Scientist: The target is a HEAT repeat domain-containing protein from Polyangiaceae.

Target sequence: MTTQARRLLLKDGVGTDVVRQFAAGQWFLWNRIEPLEHQPLVYEWATPASDCRIRYVDDHRLGLRWFDVEGPGAAATIELVRRSLPVYERAEIIALCSDAKTEAEGIWAAYKLAVTAEATFDAELFGCFGDLANHRDASVRRAAVYAMEQARWREFAGIAEPMAEDDPSEDVRARAAALVRALQ

Starting minibinder sequence: DPEFEALKRRYQKLARESGNSFYLEAFDTFAGFFDRGDAAERERTIAFARRNVQEMEEQWRQRLAAARAR

The predicted pose of the binder on its target:
């Protein structure tokens, strides 16, 4: 059915120690990957029933932390996490994108959008990518291209192609062109 | 439980050889479930720990081989 991991983005105040404490009462710890300059900290758990794998990522470069939850027990595990730890809901991410006024707000919204977007196309989130790609600050538009690179929906070509040709920023044009090539 | 004690020793060996206390932390999670669980949960815990320690031992052997080849 769902072979793709389901992703839950933790709110900014939730740290790795809180997550480890919560997980220790719930799940078998079976792997850890130490952070490197370009590699995030990763913990991996499994449910005792062996019906779900839980991957936690603490990405120090993005300043974001999330779970990837996969397996037949994923729905139950997701519900447990949602009632136990502060996670962003989809509507909250959409609001962050629409309410982003400053350059910093736009960049953070783009990063959170990047983490939130799943492999399956989502028309409402697609609108969020478009809004950030039209932001007045070039750094926000570049972050939007970065976010589109993560989700890799083929529909992004409609946003990225005009950016590659016409964006006022050379850096944004170059990155958008690379994205257009990757989508092919 | 002799199998669970044998698994504990394998995790301890990994921790000593690698210098990585993660293996002790992982085993502690299994021990918690083993101590609290009924027979079915104990059986699942042993099965999981057996598979996990085998994977960890293989990964460690691969790291050692790579280091010695350099």
């Amino acid at each position: 059915m769902t072979t793709q991991a389901r992703r839950l983005l933790l709110k900014d105040g939730v740290g790795t120690d809180v997550v480890r404490q919560f997980a220790a009462g719930q799940w078998f710890l079976w792997n850890r990957i130490e952070p490197l300059e370009h590699q995030p900290l990763v913990y991996e758990w499994a449910t005792p029933a062996s019906d779900c794998r839980i991957r936690y990522v603490d990405d120090h470069r993005l300043g974001l932390r999330w779970f990837d939850v996969e397996g037949p027990g994923a729905a139950a595990t997701i519900e447990l996490v949602r009632r136990s730890l502060p996670v962003y809901e989809r509507a909250e991410i959409i609001a962050l994108c629409s309410d982003a006024k400053t350059e910093a707000e736009g960049i953070w919204a783009a990063y959170k959008l990047a983490v939130t977007a799943e492999a399956t196309f989502d028309a409402e989130l697609f609108g969020c990518f478009g809004d950030l790609a039209n932001h007045r600050d070039a750094s926000v538009r570049r972050a939007a291209v970065y976010a589109m690179e993560q989700a890799r929906w083929r529909e992004f070509a409609g946003i990225a192609e005009p950016m590659a040709e016409d964006d006022p920023s050379e850096d944004v044009r170059a990155r958008a062109a690379a994205l257009v090539r990757a989508l092919q | 439980d002799p199998e669970f004690e044998a698994l504990k020793r394998r995790y301890q060996k990994l921790a000593r050889e690698s210098g990585n206390s993660f293996y002790l932390e992982a085993f502690d999670t299994f021990a918690g479930f083993f101590d609290r669980g009924d027979a079915a949960e104990r059986e699942r815990t042993i099965a999981f720990a057996r598979r996990n320690v085998q994977e960890m031992e293989e990964q460690w052997r691969q790291r050692l081989a790579a280091a010695r080849a350099r």

Colleague: Every structure and outcome here is computed, and none is measured.

Scientist: Can you tell me whether the binder replacements F30->L, T45->M and N52->I together damage the interface?

Colleague: Yes, binding likely suffers. In the starting binder, F30 and T45 rest against target F28, while N52 lies against target W30 and hydrogen-bonds to its backbone. Isoleucine's side chain cannot make that bond, but the mutant has no reliable placement on the target, and the blame cannot be divided. The start remains the working design.

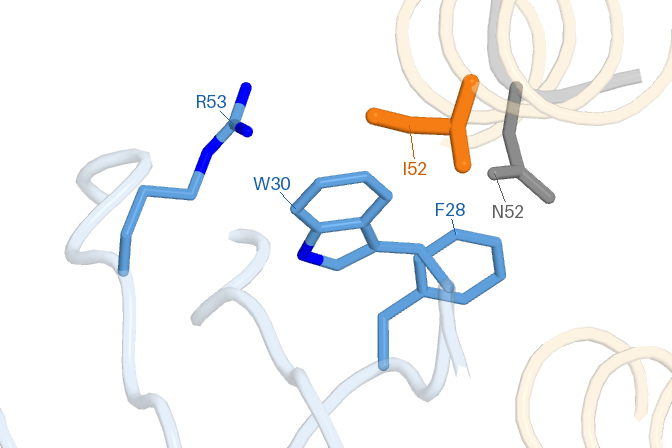
Binder N52->I with target F28, W30 and R53, showing the old side chain in gray, the new one in orange and target residues in blue. Here and below, any dashes link polar atoms that lie close in one sampled model; the text goes by what most predictions agree on, which may be fewer bonds.

Scientist: Give a verdict on R51->Q: tighter, looser or the same?

Colleague: Much tighter, by prediction. Binder R51, in helix 3, sits close to another positive charge, target R53. Glutamine is neutral and settles against target W30, which binder F30 now reaches too. Relief of charge repulsion, along with better packing, probably explains the gain. This mutant becomes the working design.

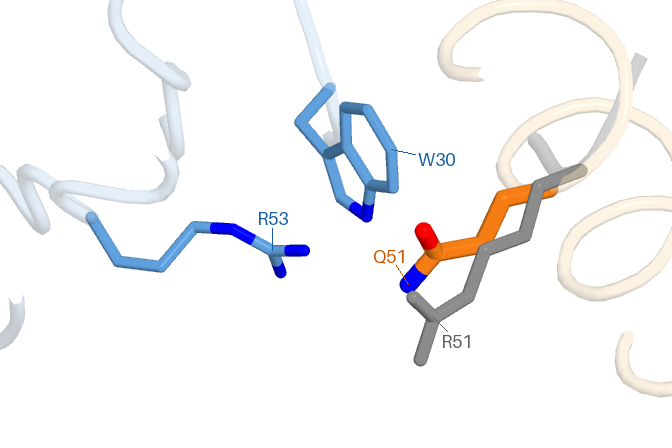
Binder R51->Q with target W30 and R53.

Scientist: Does T29->Y impair binding?

Colleague: Yes, predicted binding is badly impaired. Binder T29, in helix 2, touches target L29 and hydrogen-bonds to its backbone. With tyrosine, no dependable complex emerges. A short side chain holding its hydroxyl beside a strand probably leaves too little room for a large ring. T29 stays.

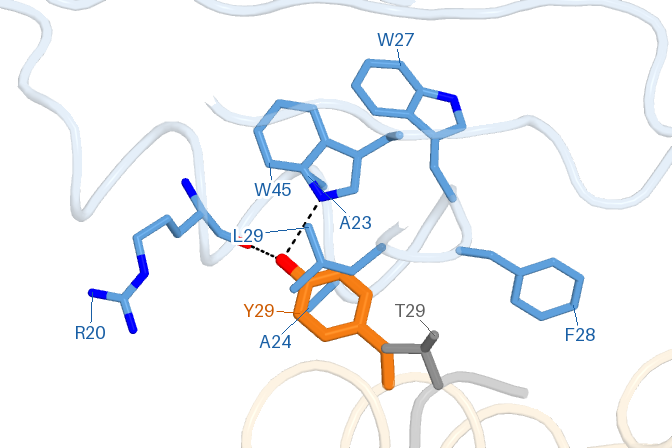
Binder T29->Y with target residues including W27, F28 and L29.

Scientist: If we make R44->W, do we lose affinity?

Colleague: Yes, predicted affinity falls sharply. Binder R44, in helix 3, only grazes target P48, whereas tryptophan presses against target F28 and P48. Meanwhile, binder A26 loses target L29, and binder F48 loses target D51. The added bulk may make local contacts at the expense of the wider fit.

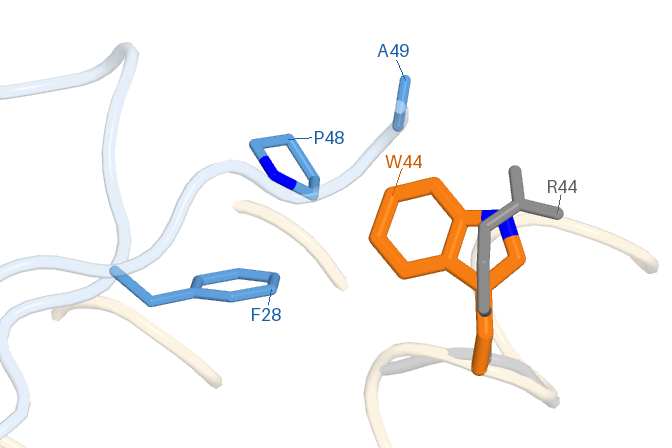
Binder R44->W with target F28, P48 and A49.

Scientist: Is the interaction likely to be reinforced by Q59->T?

Colleague: No, it is likely much weakened. Binder Q59, farther along helix 3, just brushes target N31, and the mutant's position on the target is uncertain. So faint a contact does not explain so large a loss, though threonine's branched side chain is generally less suited to a helix.

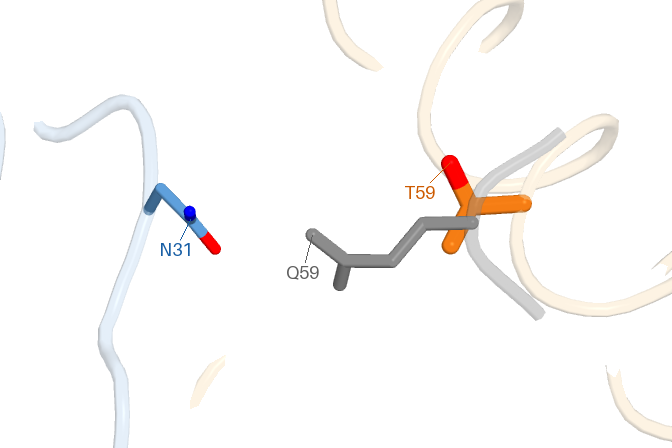
Binder Q59->T with target N31.

Scientist: Would you say F22->E damages the interface?

Colleague: Yes, binding likely suffers greatly. Binder F22, early in helix 2, lies across target strand residues L29, N31 and R32. The glutamate mutant finds no convincing binding arrangement. Any attraction to target R32 apparently cannot make up for the ring's broad nonpolar surface.

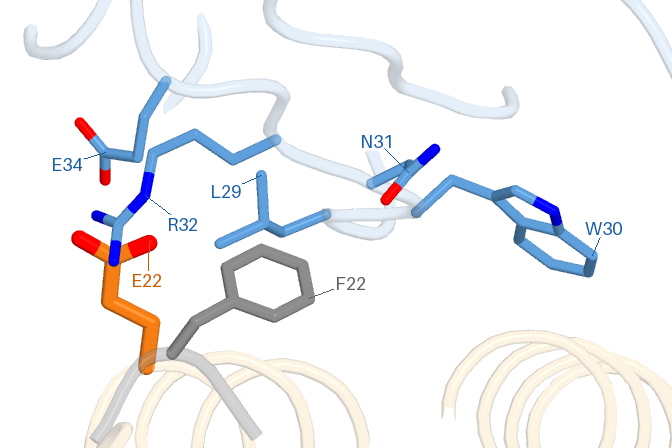
Binder F22->E, overlaid on the working design's pose, with target L29, N31 and R32.

Scientist: And your verdict on F22->S: tighter, looser or unchanged?

Colleague: Far looser in the prediction, again without a trustworthy placement. Serine is uncharged but too small to span target L29, N31 and R32. That suggests the trouble with glutamate goes beyond its charge to the missing phenyl ring.

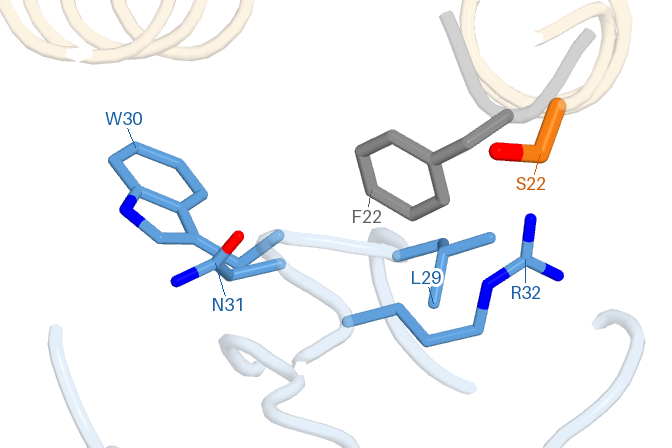
Binder F22->S, overlaid on the working design's pose, with target L29, N31 and R32.

Scientist: Does combining F22->W, E25->T and F30->L impair binding?

Colleague: Yes, modelled binding is severely impaired, and the bound geometry is unresolved. Binder E25, in helix 2, forms salt bridges with target R20 and R32, which threonine cannot do. Leucine offers target F28 and W30 less surface than binder F30 does, and tryptophan enlarges the ring at binder position 22. Whether tryptophan alone would be tolerated remains open.

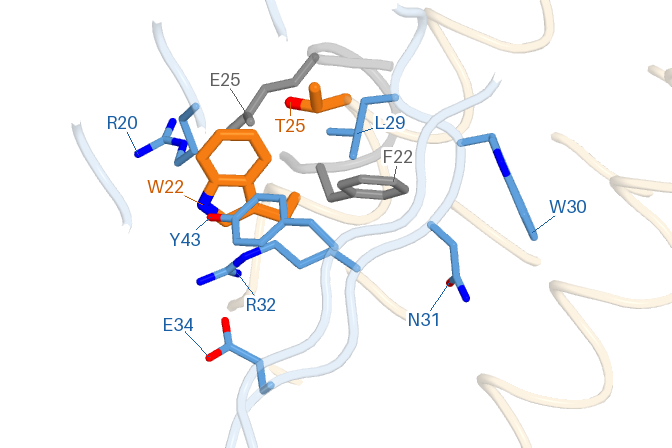
Binder F22->W and E25->T with target residues including R20, L29, N31 and R32.

Scientist: If we make R44->H, Q51->A and A65->R, do we lose affinity?

Colleague: Yes, computed affinity drops steeply. Binder H44 gains a hydrogen bond to the backbone of target P48, but A51 gives up glutamine's contact with target W30, and binder E55 stops packing against that ring too. Binder position 65 has no lasting target contact either way. Uncovering target W30 is a plausible cause, although no replacement is isolated.

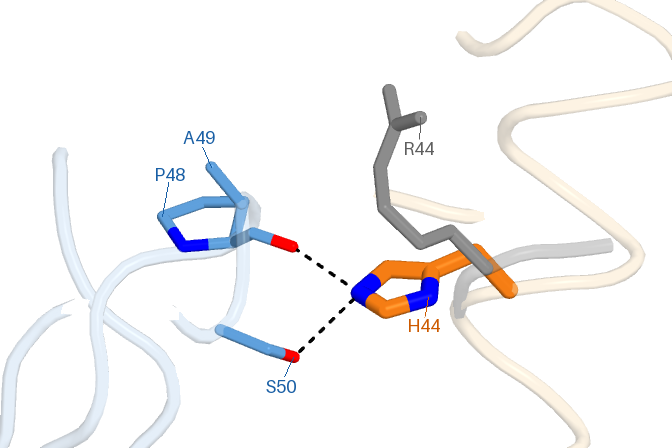
Binder R44->H with target P48, A49 and S50.

Scientist: Are F22->Q, E25->Y and F48->A likely to reinforce the interaction?

Colleague: No, they likely undermine it heavily, leaving no credible docked structure. Binder F48, in helix 3, covers target F28, W30, P48 and D51, a patch far too wide for alanine. The mutant also lacks the binder's F22 ring and E25 charge, so several losses may add up.

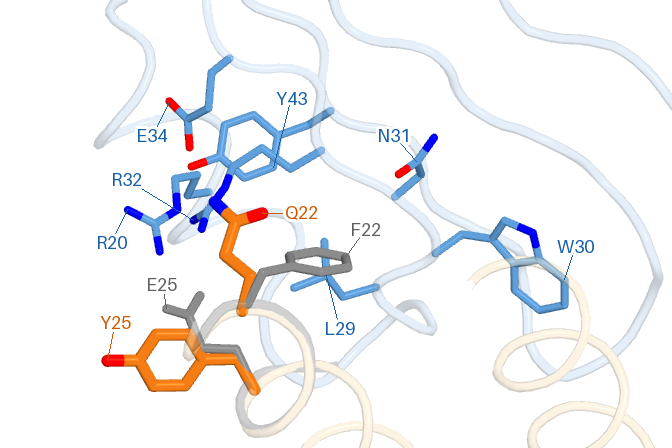
Binder F22->Q and E25->Y, superimposed on the working design's pose, with target R20, L29, N31 and R32.

Scientist: Can you tell me whether T45->N harms the interface?

Colleague: Yes, binding likely suffers a great deal. Binder T45, in helix 3, sits against target F28, while asparagine leaves that ring and only skims target P48. Binder F30 also loses target W30, and binder M56 loses target N31. Threonine's methyl group probably suits the aromatic surface better than a polar amide does.

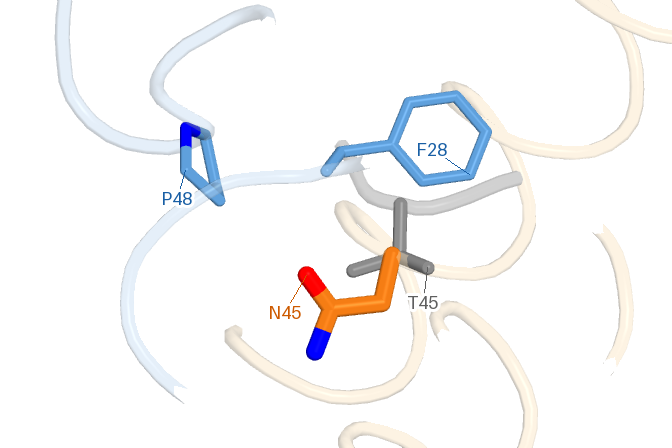
Binder T45->N with target F28 and P48.

Scientist: What is the verdict on F30->E, R44->K and E55->G: tighter, looser or the same?

Colleague: Much looser, as modelled, with no well-defined complex. Glutamate puts a charge where binder F30 meets target F28 and W30. Glycine removes the binder E55 side chain, which lies against target W30 and hydrogen-bonds to it, and may also loosen the helix. Lysine keeps the charge at binder position 44, but the individual effects cannot be separated.

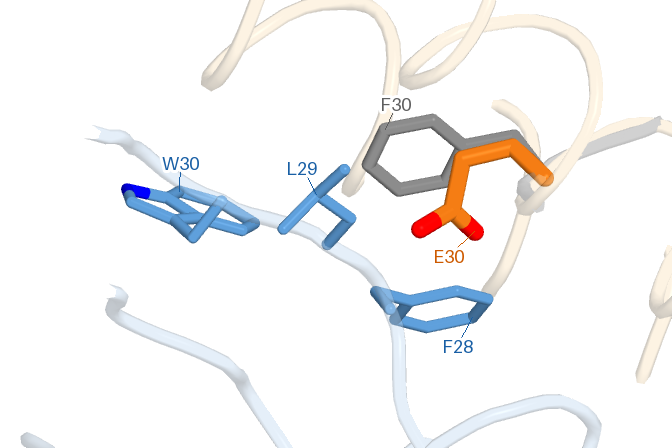
Binder F30->E, superimposed on the working design's pose, with target F28, L29 and W30.

Scientist: Does F33->D impair binding?

Colleague: Yes, a large loss is predicted. Binder F33, in helix 2, reaches across target G25, Q26, F28 and P48. The aspartate mutant cannot be placed with confidence. A short, charged side chain probably fails to fill that space and is costly to shield from water.

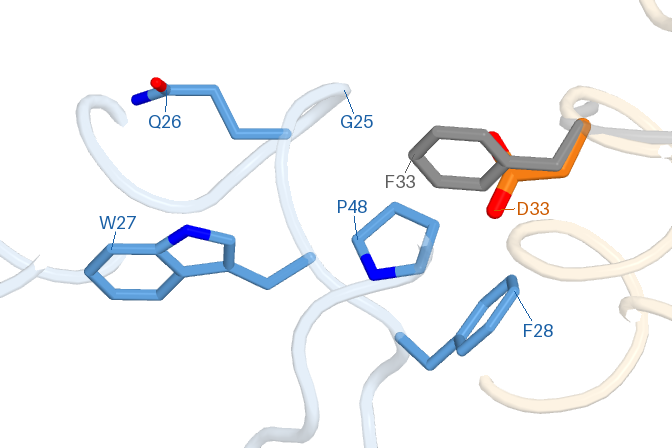
Binder F33->D, overlaid on the working design's pose, with target G25, Q26, F28 and P48.

Scientist: If we make E25->L, does it cost affinity?

Colleague: Yes, expected affinity falls a long way, and no clear binding mode appears. Leucine suits a helix but cannot replace the salt bridges from binder E25 to target R20 and R32. This single replacement points to the negative charge as important.

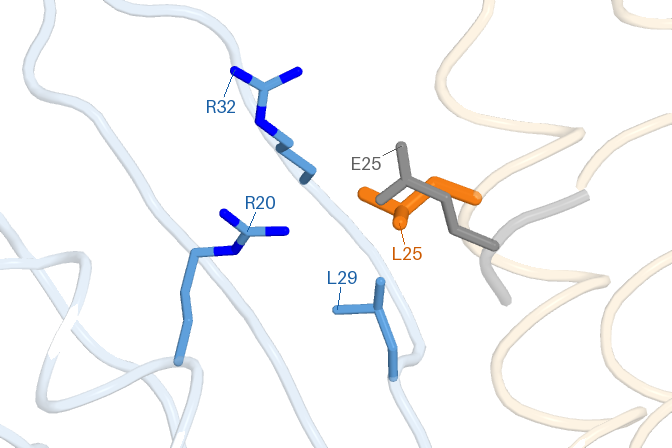
Binder E25->L with target R20, L29 and R32.

Scientist: Is E25->K likely to strengthen the interaction?

Colleague: No, it likely weakens it greatly, and the placement is again unreliable. Lysine would bring a positive charge toward target R20 and R32. Since neutral leucine also fares badly, losing the salt bridges may be explanation enough. The working design still carries only R51->Q.

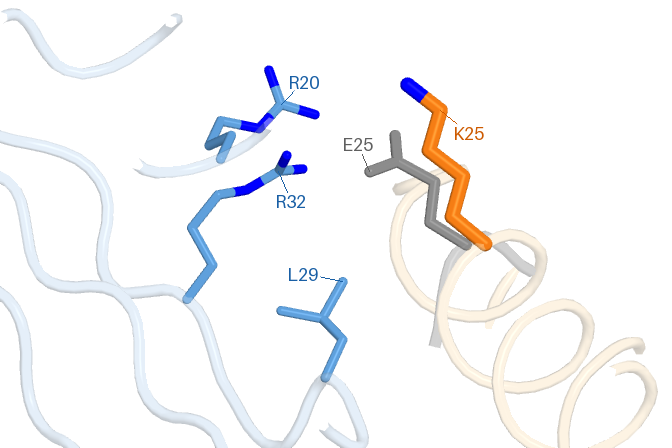
Binder E25->K, overlaid on the working design's pose, with target R20, L29 and R32.

Scientist: Could you tell me whether N20->D, F48->M and M56->L damage the interface?

Colleague: No, they likely benefit binding. Binder N20, in a loop, scarcely reaches target R32, whereas aspartate forms a salt bridge with it. Flexible M48 on the binder keeps contact with target F28 and W30 and trades target P48 and D51 for S50. Binder M56 rests on target N31, while leucine only brushes target W30 and N31. The new charge pair is an appealing explanation, but no replacement can be credited alone. All three enter the working design.

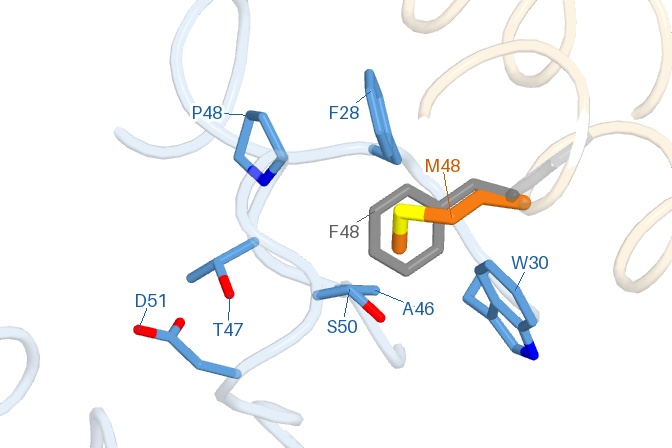
Binder F48->M with target residues including F28, W30, P48, S50 and D51.

Scientist: Give a verdict on M48->F, N52->R and E55->Q: tighter, looser or the same?

Colleague: Far looser, by prediction. Binder F48 still meets target F28 and W30, and binder R52 preserves the hydrogen bond to the target W30 backbone. However, binder Q55 loses glutamate's hydrogen bond and packing with target W30, and binder F30 slips off that ring as well. A poorer hold on the tryptophan may be responsible, though the replacements are confounded. The working design stands.

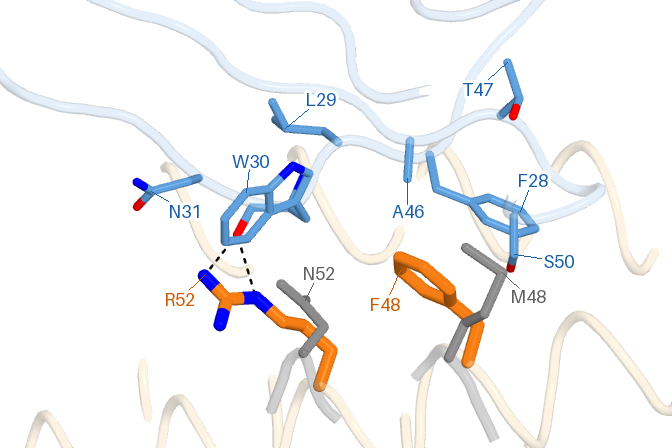
Binder M48->F and N52->R with target residues including F28, W30 and A46.

Scientist: Does M48->H impair binding?

Colleague: Yes, predicted binding is impaired. Histidine still touches target F28 and W30 but misses target S50. Binder T29 also loses target F28, and binder R44 loses target A49. A rigid, more polar ring probably fits this patch less well than methionine, which stays.

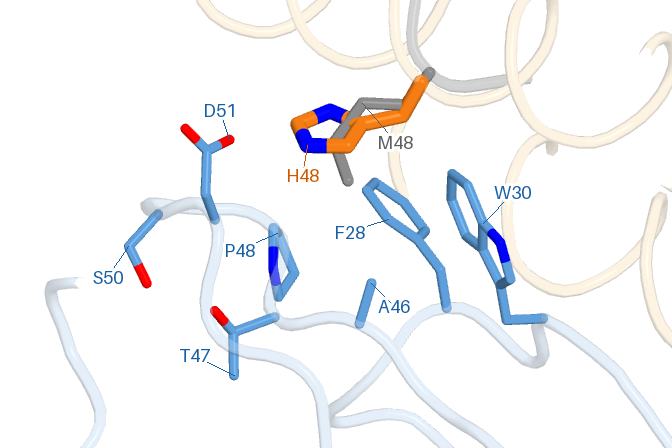
Binder M48->H with target residues including F28, W30 and S50.

Scientist: Which design comes out best overall?

Colleague: The one carrying N20->D, F48->M, R51->Q and M56->L. It is predicted to bind far better than the start, with a confidently modelled interface.

Its sequence: DPEFEALKRRYQKLARESGDSFYLEAFDTFAGFFDRGDAAERERTIAMARQNVQELEEQWRQRLAAARAR

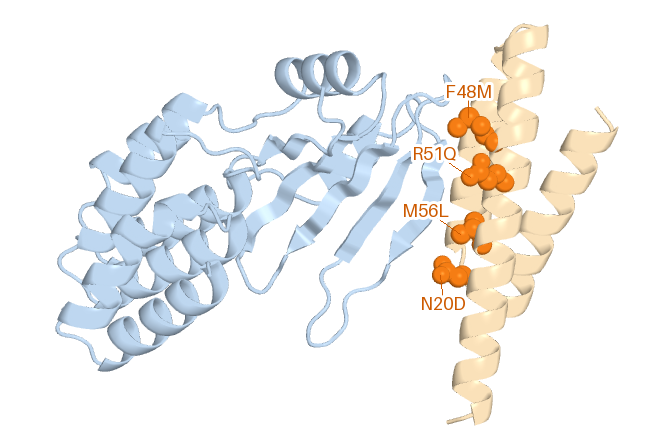
The whole final complex, with the target in pale blue, the binder in pale orange and side chains that differ from the start as orange spheres.

Scientist: What does this target want from a binder?

Colleague: The predictions favor close coverage of the target strand from F28 to R32. On binder helix 2, that means phenylalanine at 22 over target L29, N31 and R32, and at 33 over target F28 and P48. Binder F30 and M48 cover target F28 and W30, and binder T45 adds a small, partly nonpolar contact with target F28.

Around that core, they favor matched polar groups. Binder T29 and N52 hydrogen-bond to the strand's backbone, neutral Q51 and acidic E55 lie against target W30, and binder Q59 hydrogen-bonds to target N31. Acidic side chains face the arginines, binder E25 pairing with target R20 and binder D20 with target R32. The case for binder D20, F30, N52 and E55 is less certain, because those positions change only in combinations.

In the binder, the predictions argue against small or charged substitutes for F22 and F33, removing the acid at 25, and a positive charge at 51 beside target R53. They also disfavor bulky rings at 29 or 44, asparagine at 45, histidine at 48 and threonine at 59.